Scientist: The target is a carboxymuconolactone decarboxylase-like domain-containing protein from Bacteroidota.

Its sequence: MNTLQPLTMEQANENSQAIFTGIKSKIGMLPNLYATMGVSDKLLGGFLSFTELLKSGEFSAKEYEAIALATSQANGCAYCLSAHTAIGKMNGFSEADTIALRTNTIADKKLNALVTLASAFVNTKGHPSDSSVQNFFEAGYNKSAFAELIAIVSLTTITNTVFHNGGFEIDFPKAQNLEHLQTV

The starting minibinder: SDPRAVRNNVELFIYFMNLNKEFENPLLGQKTEEDNYRAFRKAMGFFLFFFGASTDLDEAFEVFLEEIKKQ

The predicted pose of the binder on its target:
Amino acid sequence: MNTLQPLTMEQANENSQAIFTGIKSKIGMLPNLYATMGVSDKLLGGFLSFTELLKSGEFSAKEYEAIALATSQANGCAYCLSAHTAIGKMNGFSEADTIALRTNTIADKKLNALVTLASAFVNTKGHPSDSSVQNFFEAGYNKSAFAELIAIVSLTTITNTVFHNGGFEIDFPKAQNLEHLQTV
Amino acid sequence: SDPRAVRNNVELFIYFMNLNKEFENPLLGQKTEEDNYRAFRKAMGFFLFFFGASTDLDEAFEVFLEEIKKQ
Repeated sequence: MNTLQPLTMEQANENSQAIFTGIKSKIGMLPNLYATMGVSDKLLGGFLSFTELLKSGEFSAKEYEAIALATSQANGCAYCLSAHTAIGKMNGFSEADTIALRTNTIADKKLNALVTLASAFVNTKGHPSDSSVQNFFEAGYNKSAFAELIAIVSLTTITNTVFHNGGFEIDFPKAQNLEHLQTV
Repeated sequence: SDPRAVRNNVELFIYFMNLNKEFENPLLGQKTEEDNYRAFRKAMGFFLFFFGASTDLDEAFEVFLEEIKKQ
């Protein structure tokens, strides 16, 4: 049973309607994730605003999507994996790159230190090993990046958790399912 | 710009266009190639900006025209 569902425009309050209209005017559709988050205009509006701030912070667009992919893999969110695979590829990742980011096996050592730490935040419930933290700093990231990483993992986990409680249709091209040996 | 990224971006744009009955093909009702390019550029530009991406719009337009002919 799913506690949350995507809202129609008529079901949303005026503040969420304005946000929905803005999204549709830019990309031609309202993703089910945002239609579901709009049950609270504070959730949707706050999420979008904080995400926009973080996208102008320490991480490039590619690094942001890498964090989102690793976090979404660790939390097991097929929707968010699909969305961030599509957006990651828009930012120059190949399909193979997105798989490597999700499995912490990307060849770029700096990027792999980043996604390894992102996954570790999820897998350890916020208590990553000293070595994973040290590797992140040795890769060239600073304390500001460490703080922003916490925020991006948390924001991504919000969307992962909304999907787990909404179960809505995936309206992005579906990402490869690594847990089911689809090639089997 | 990476040619794979250009094609990926256009394919995602078309994917959303096909999902949403309210999102019209930007070429609908246009009469000239110049008008077609301007309509596409506006729609694709908003799309790319929303996702924080960039793409060679001339190349993207050619890919878009190729793909919609297959429809």

All structures and binding effects here are computed predictions, not measurements.

Would the binder's Asp2→Leu mutant be preferred over the starting design for engaging the target?

Colleague: No, the start is predicted to bind far better and remains the working design. Asp2 sits in a loop, just grazing target Gly92, and the mutant has no reliable placement. So faint a contact doesn't explain so large a loss.

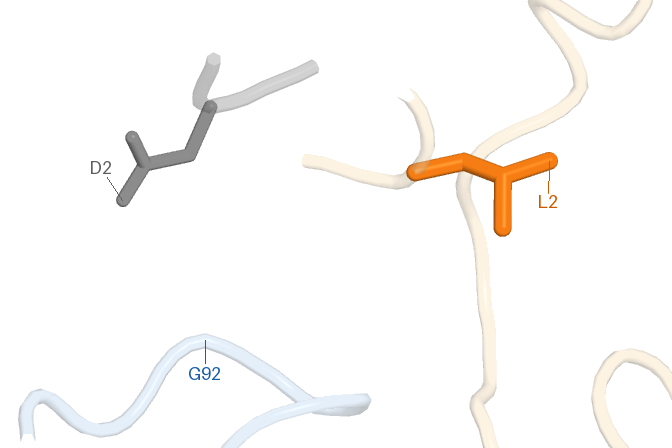
Asp2→Leu, overlaid on the earlier pose near target Gly92, with the old side chain gray, the new one orange and target residues blue. Dashes in these pictures mark polar contacts in a single prediction; the discussion ignores those that don't recur across predictions.

Scientist: Could Phe47→Ile cost the binder some of its grip?

Colleague: Yes, the modelled grip loosens. Phe47, in helix 3, lies against target Ile27 and Met90 and makes a backbone-to-backbone hydrogen bond with Lys26. With isoleucine, the binding position is uncertain. A shorter, β-branched side chain may cover that hydrophobic surface less well than a ring.

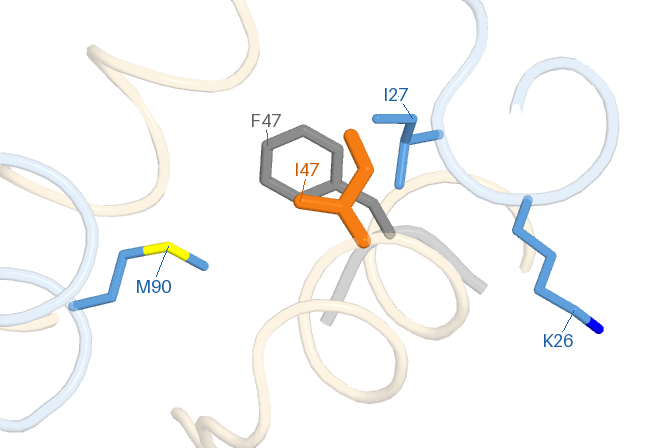
Phe47→Ile with target Lys26, Ile27 and Met90.

Scientist: Does Phe51→His cost us anything in binding?

Colleague: Yes, much of the predicted binding is lost. From helix 3, Phe51 nestles among target Ile27, Ile87, Met90 and Phe172, whereas the mutant yields no dependable complex. Histidine keeps a ring, but a smaller, polar one that probably suits these greasy neighbours poorly.

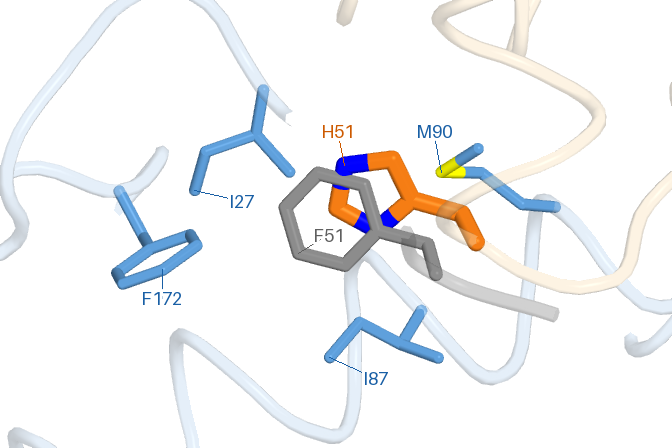
Phe51→His with target Ile27, Ile87, Met90 and Phe172.

Scientist: Would Phe51→Met be preferred over the working design?

Colleague: No, the working design is expected to bind far better. This mutant also lacks a trustworthy placement against those four target residues. Since methionine is nonpolar and histidine aromatic, the site seems to need phenylalanine's combination of broad shape and hydrophobicity.

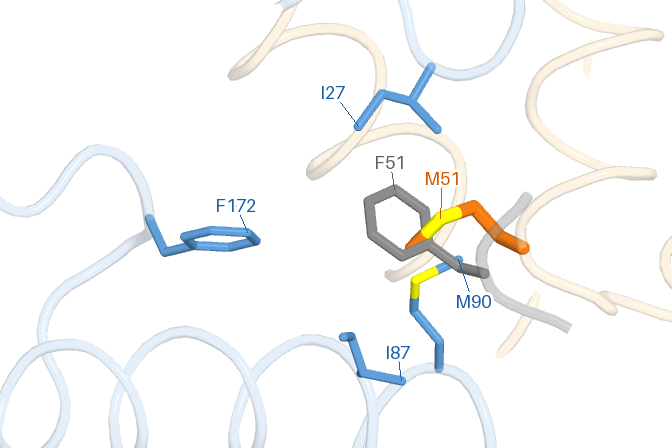
Phe51→Met with target Ile27, Ile87, Met90 and Phe172.

Scientist: Could Tyr15→Ala together with Phe23→Tyr loosen the grip?

Colleague: Yes, the computed grip loosens sharply, and no clear binding position emerges. Tyr15, in helix 1, rests on target Asp171, Phe172 and Pro173 and hydrogen-bonds to the Phe172 backbone. Phe23, in helix 2, covers target Gly28. Losing the Tyr15 ring is a plausible cause, but the added hydroxyl at position 23 could also matter.

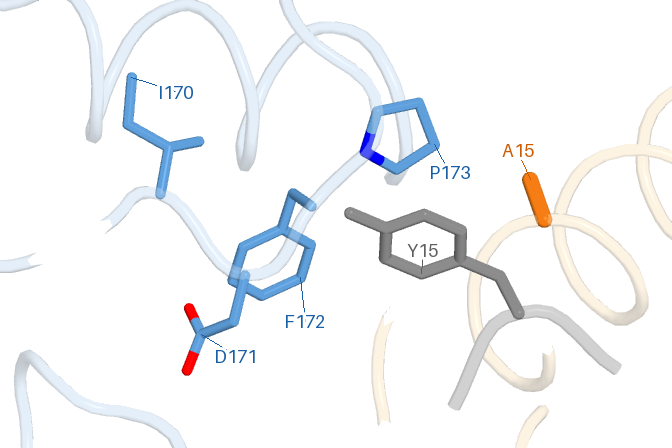
Tyr15→Ala with target Ile170, Asp171, Phe172 and Pro173.

Scientist: Does Pro26→Arg cost any binding?

Colleague: No, it gains predicted binding and becomes the working design. Neither residue at this helix 2 position steadily touches the target. Elsewhere, binder Leu19 and Asn20 lose their packing against target Asp171 and Met29 respectively, and binder Glu22 loses its salt bridge to target Lys24. The contacts don't explain the gain, though replacing proline may steady the helix.

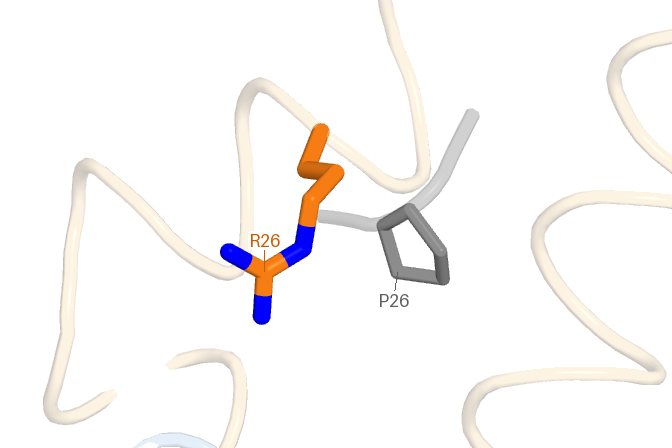
Pro26→Arg, with the old binder overlaid on the new pose and no target residue near enough to draw.

Scientist: Would Ala53→Phe be preferred for engaging the target?

Colleague: No, the working design is predicted to bind far better. Ala53, in a loop, touches target Met90, and phenylalanine reaches both Met90 and Asn91. Despite the added contact, the ring may be too bulky to sit comfortably here.

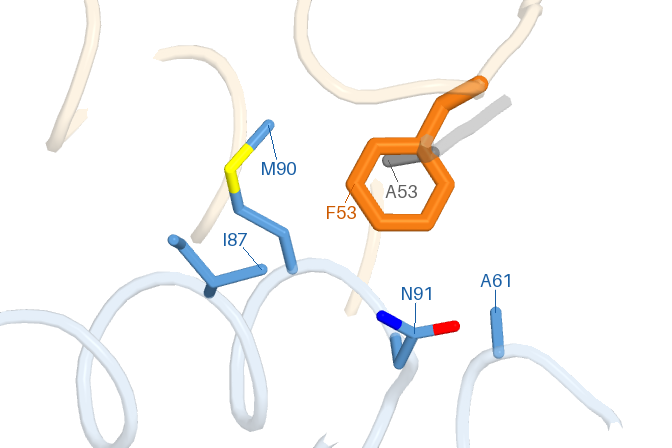
Ala53→Phe with target Ala61, Ile87, Met90 and Asn91.

Scientist: Could Phe47→Leu cost the binder some grip?

Colleague: Yes, the expected grip weakens. Leucine keeps the backbone hydrogen bond to target Lys26 and still meets Ile27 and Met90. With isoleucine also falling short, a flat aromatic face probably fits this surface better than a branched aliphatic chain.

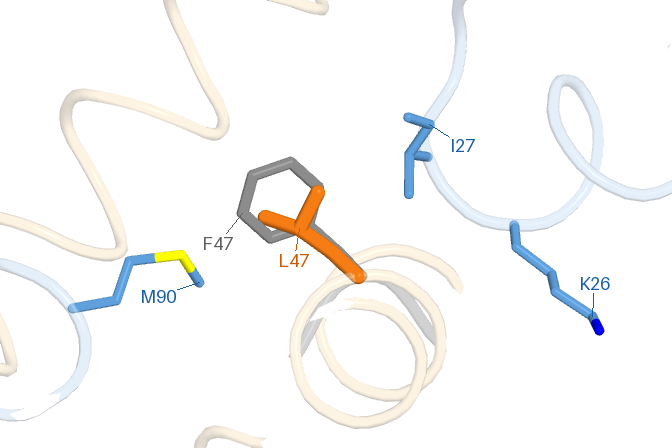
Phe47→Leu with target Lys26, Ile27 and Met90.

Scientist: Does Phe23→Thr cost us anything?

Colleague: Yes, modelled binding drops. In the working design, Phe23 lies over target Ile27 and Gly28, while threonine only brushes Gly28. Glycine leaves its backbone open for a ring to rest on, and threonine is probably too short to take advantage.

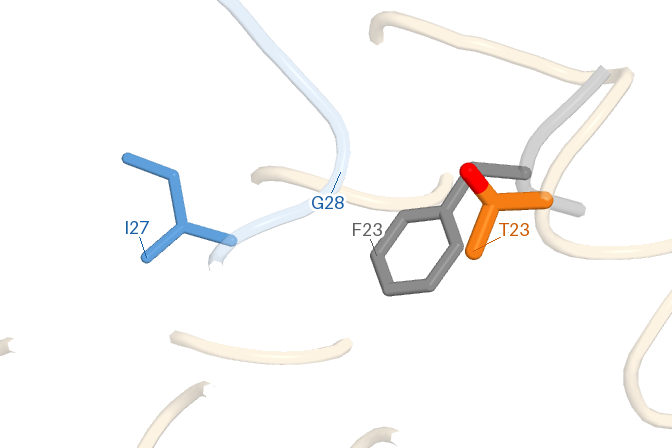
Phe23→Thr with target Ile27 and Gly28.

Scientist: Would Leu12→Tyr be preferred over the working design?

Colleague: No, predicted binding is far better with leucine. Both side chains reach from helix 1 to target Ala86, Met90 and Pro173. With tyrosine, however, binder Arg4 loses its hydrogen bond to the target's Gly92 backbone and its contact with Ser94, and binder Asn8 loses its bond to the target's Lys89 backbone. The larger ring may push this end of the helix away.

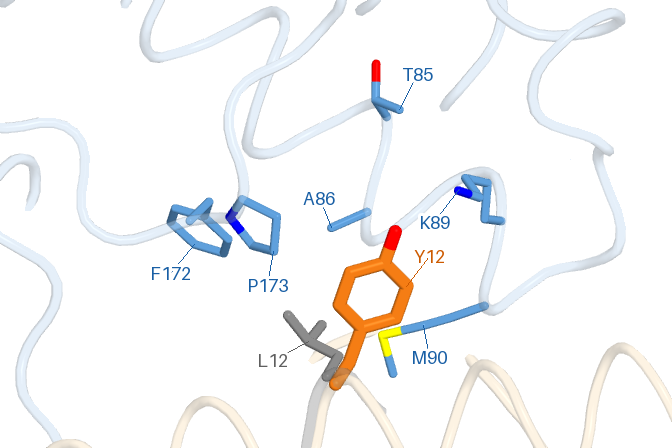
Leu12→Tyr with target Thr85, Ala86, Lys89, Met90, Phe172 and Pro173.

Scientist: Could Phe46→Asp weaken the grip?

Colleague: No, the computed grip tightens, so Asp46 carries forward. Either residue, on helix 3, sits against target Lys26. A negative charge plausibly suits that lysine better, although no salt bridge is seen. The gain comes despite binder Arg4 losing its hydrogen bond to target Gly92.

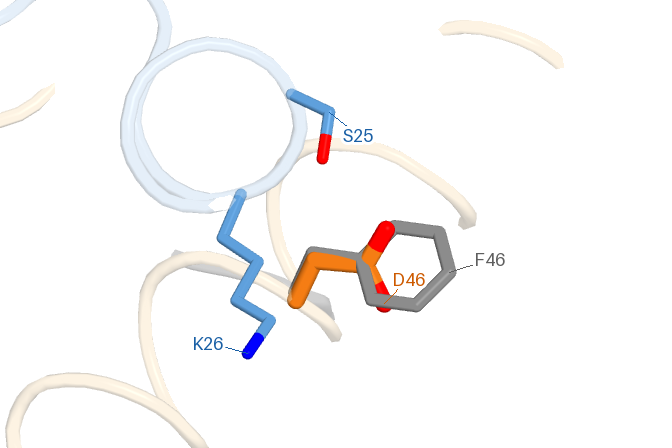
Phe46→Asp with target Ser25 and Lys26.

Scientist: Does Asn8→Ala cost any binding?

Colleague: No, it gains predicted binding, and Ala8 joins the working design. Like asparagine, it leans on target Lys89. Binder Arg4 regains its bond to the target's Gly92 backbone, and binder Leu12 now reaches target Phe172. Small, helix-favoring alanine may let helix 1 seat better.

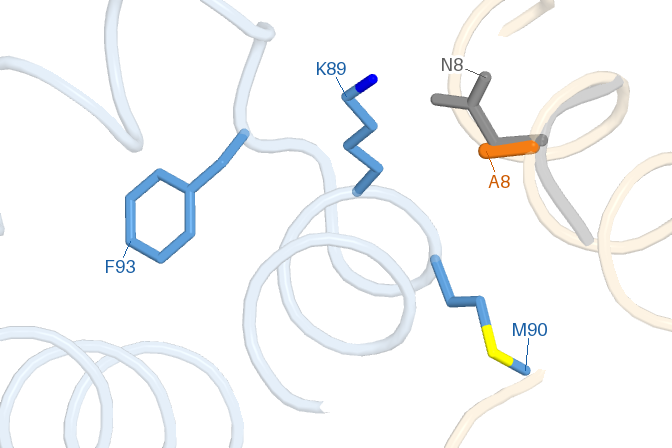
Asn8→Ala with target Lys89, Met90 and Phe93.

Scientist: Would a mutant with Asn9→Ser and Thr55→Val be preferred?

Colleague: Yes, it is expected to bind better, and both substitutions are kept. Ser9, in helix 1, preserves asparagine's contact with target Met90. In a loop, Val55 skims that methionine, where Thr55 had no lasting contact. Binder Arg4 meanwhile leaves target Ser94. A smaller residue at 9 or a greasier one at 55 could suit Met90, but neither can be credited alone.

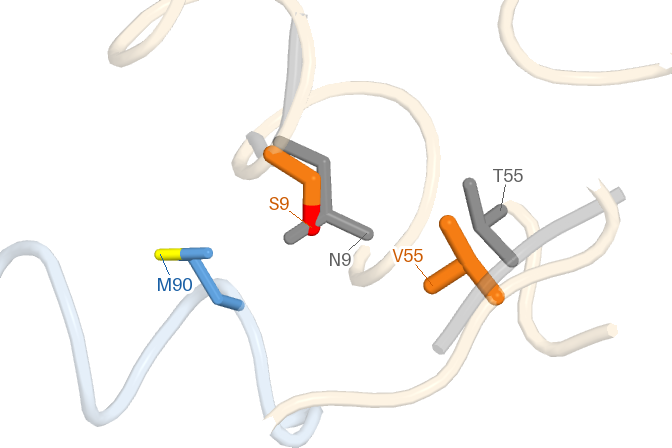
Asn9→Ser and Thr55→Val with target Met90.

Scientist: Could Ala8→Trp cost the binder some grip?

Colleague: Yes, the modelled grip loosens. Tryptophan extends beyond target Lys89 to Ala86, Met90 and Pro173, and hydrogen-bonds to the Ala86 backbone. Binder Asn20 also gains packing and a hydrogen bond at target Gly28. But binder Leu12 trades target Phe172 for Met90, and binder Tyr15 loses its bond to the Phe172 backbone. The bulk may shift helix 1 out of its better position.

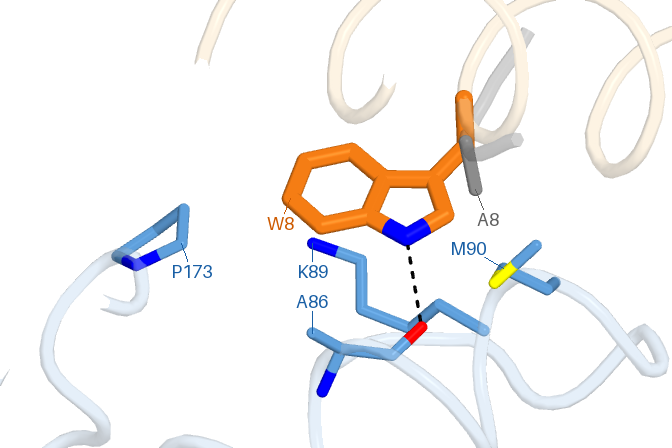
Ala8→Trp with target Ala86, Lys89, Met90 and Pro173.

Scientist: Does Ala8→Gly cost us anything?

Colleague: No, predicted binding holds about level, and without a gain Ala8 stays. Glycine only grazes target Lys89 and Met90. However, binder Arg4 gains packing against target Gly92 and a salt bridge to Asp97, and binder Ala5 meets target Asn91. These may offset the missing methyl group.

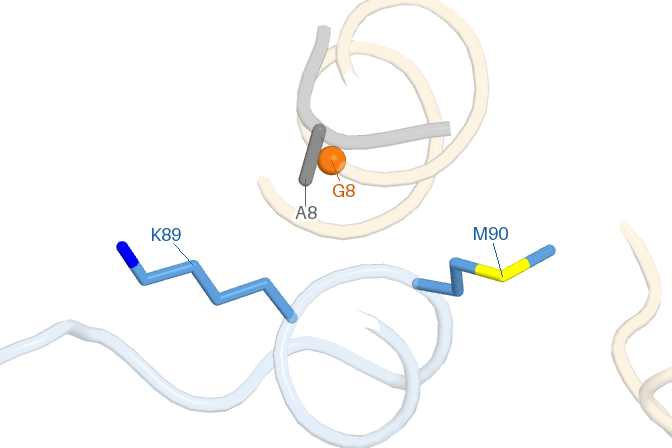
Ala8→Gly with target Lys89 and Met90.

Scientist: Would Ala43→Glu be preferred over the working design?

Colleague: No, neither is predicted to bind better, so Ala43 stays. From helix 3, alanine makes glancing contact with target Lys26, and glutamate with Ser25 and Lys26. Binder Phe16 also picks up target Pro31. Position 43 seems too peripheral for the charge to matter much.

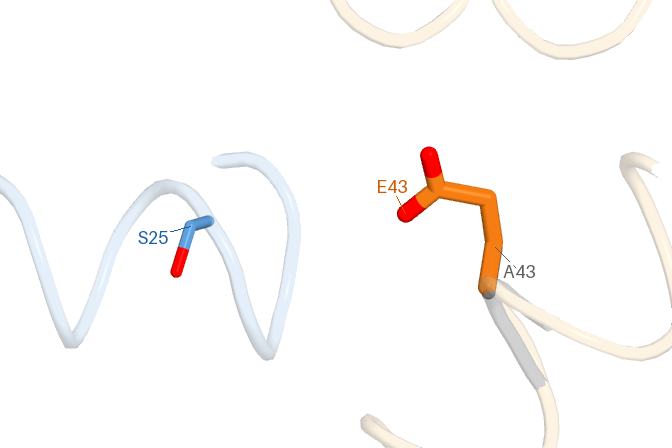
Ala43→Glu with target Ser25.

Scientist: Which design comes out best overall?

Colleague: The one carrying Asn8→Ala, Asn9→Ser, Pro26→Arg, Phe46→Asp and Thr55→Val. It is predicted to bind far better than the start, and its interface is modelled with confidence.

Its sequence: SDPRAVRASVELFIYFMNLNKEFENRLLGQKTEEDNYRAFRKAMGDFLFFFGASVDLDEAFEVFLEEIKKQ

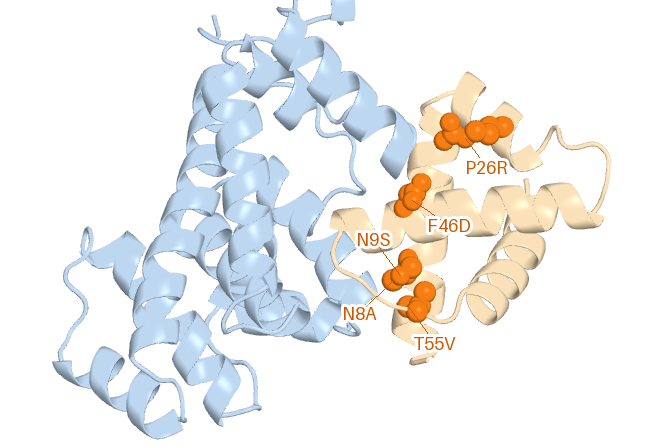
The whole final complex, with the target pale blue, the binder pale orange and side chains that differ from the start as orange spheres.

Scientist: What does this target want from a binder?

Colleague: The predictions favor hydrophobic, largely aromatic cover for target Ile27, Met90 and Phe172. On the binder, that means phenylalanine at 47 and especially 51, leucine rather than tyrosine at 12, and Phe23 over target Gly28. Binder Tyr15 supplies packing and a hydrogen bond, though it is never changed alone. Binder Phe16 and Phe50 also flank target Ile27, but no alternatives are tested.

Around that core, the predictions favor small binder residues at 8 and 53, Ser9 paired with Val55, aspartate at 46 beside target Lys26, and arginine over proline at binder position 26. They argue against swapping the rings at 23, 47 and 51 for smaller side chains, and against large rings at 8, 12 or 53, even where these add contacts.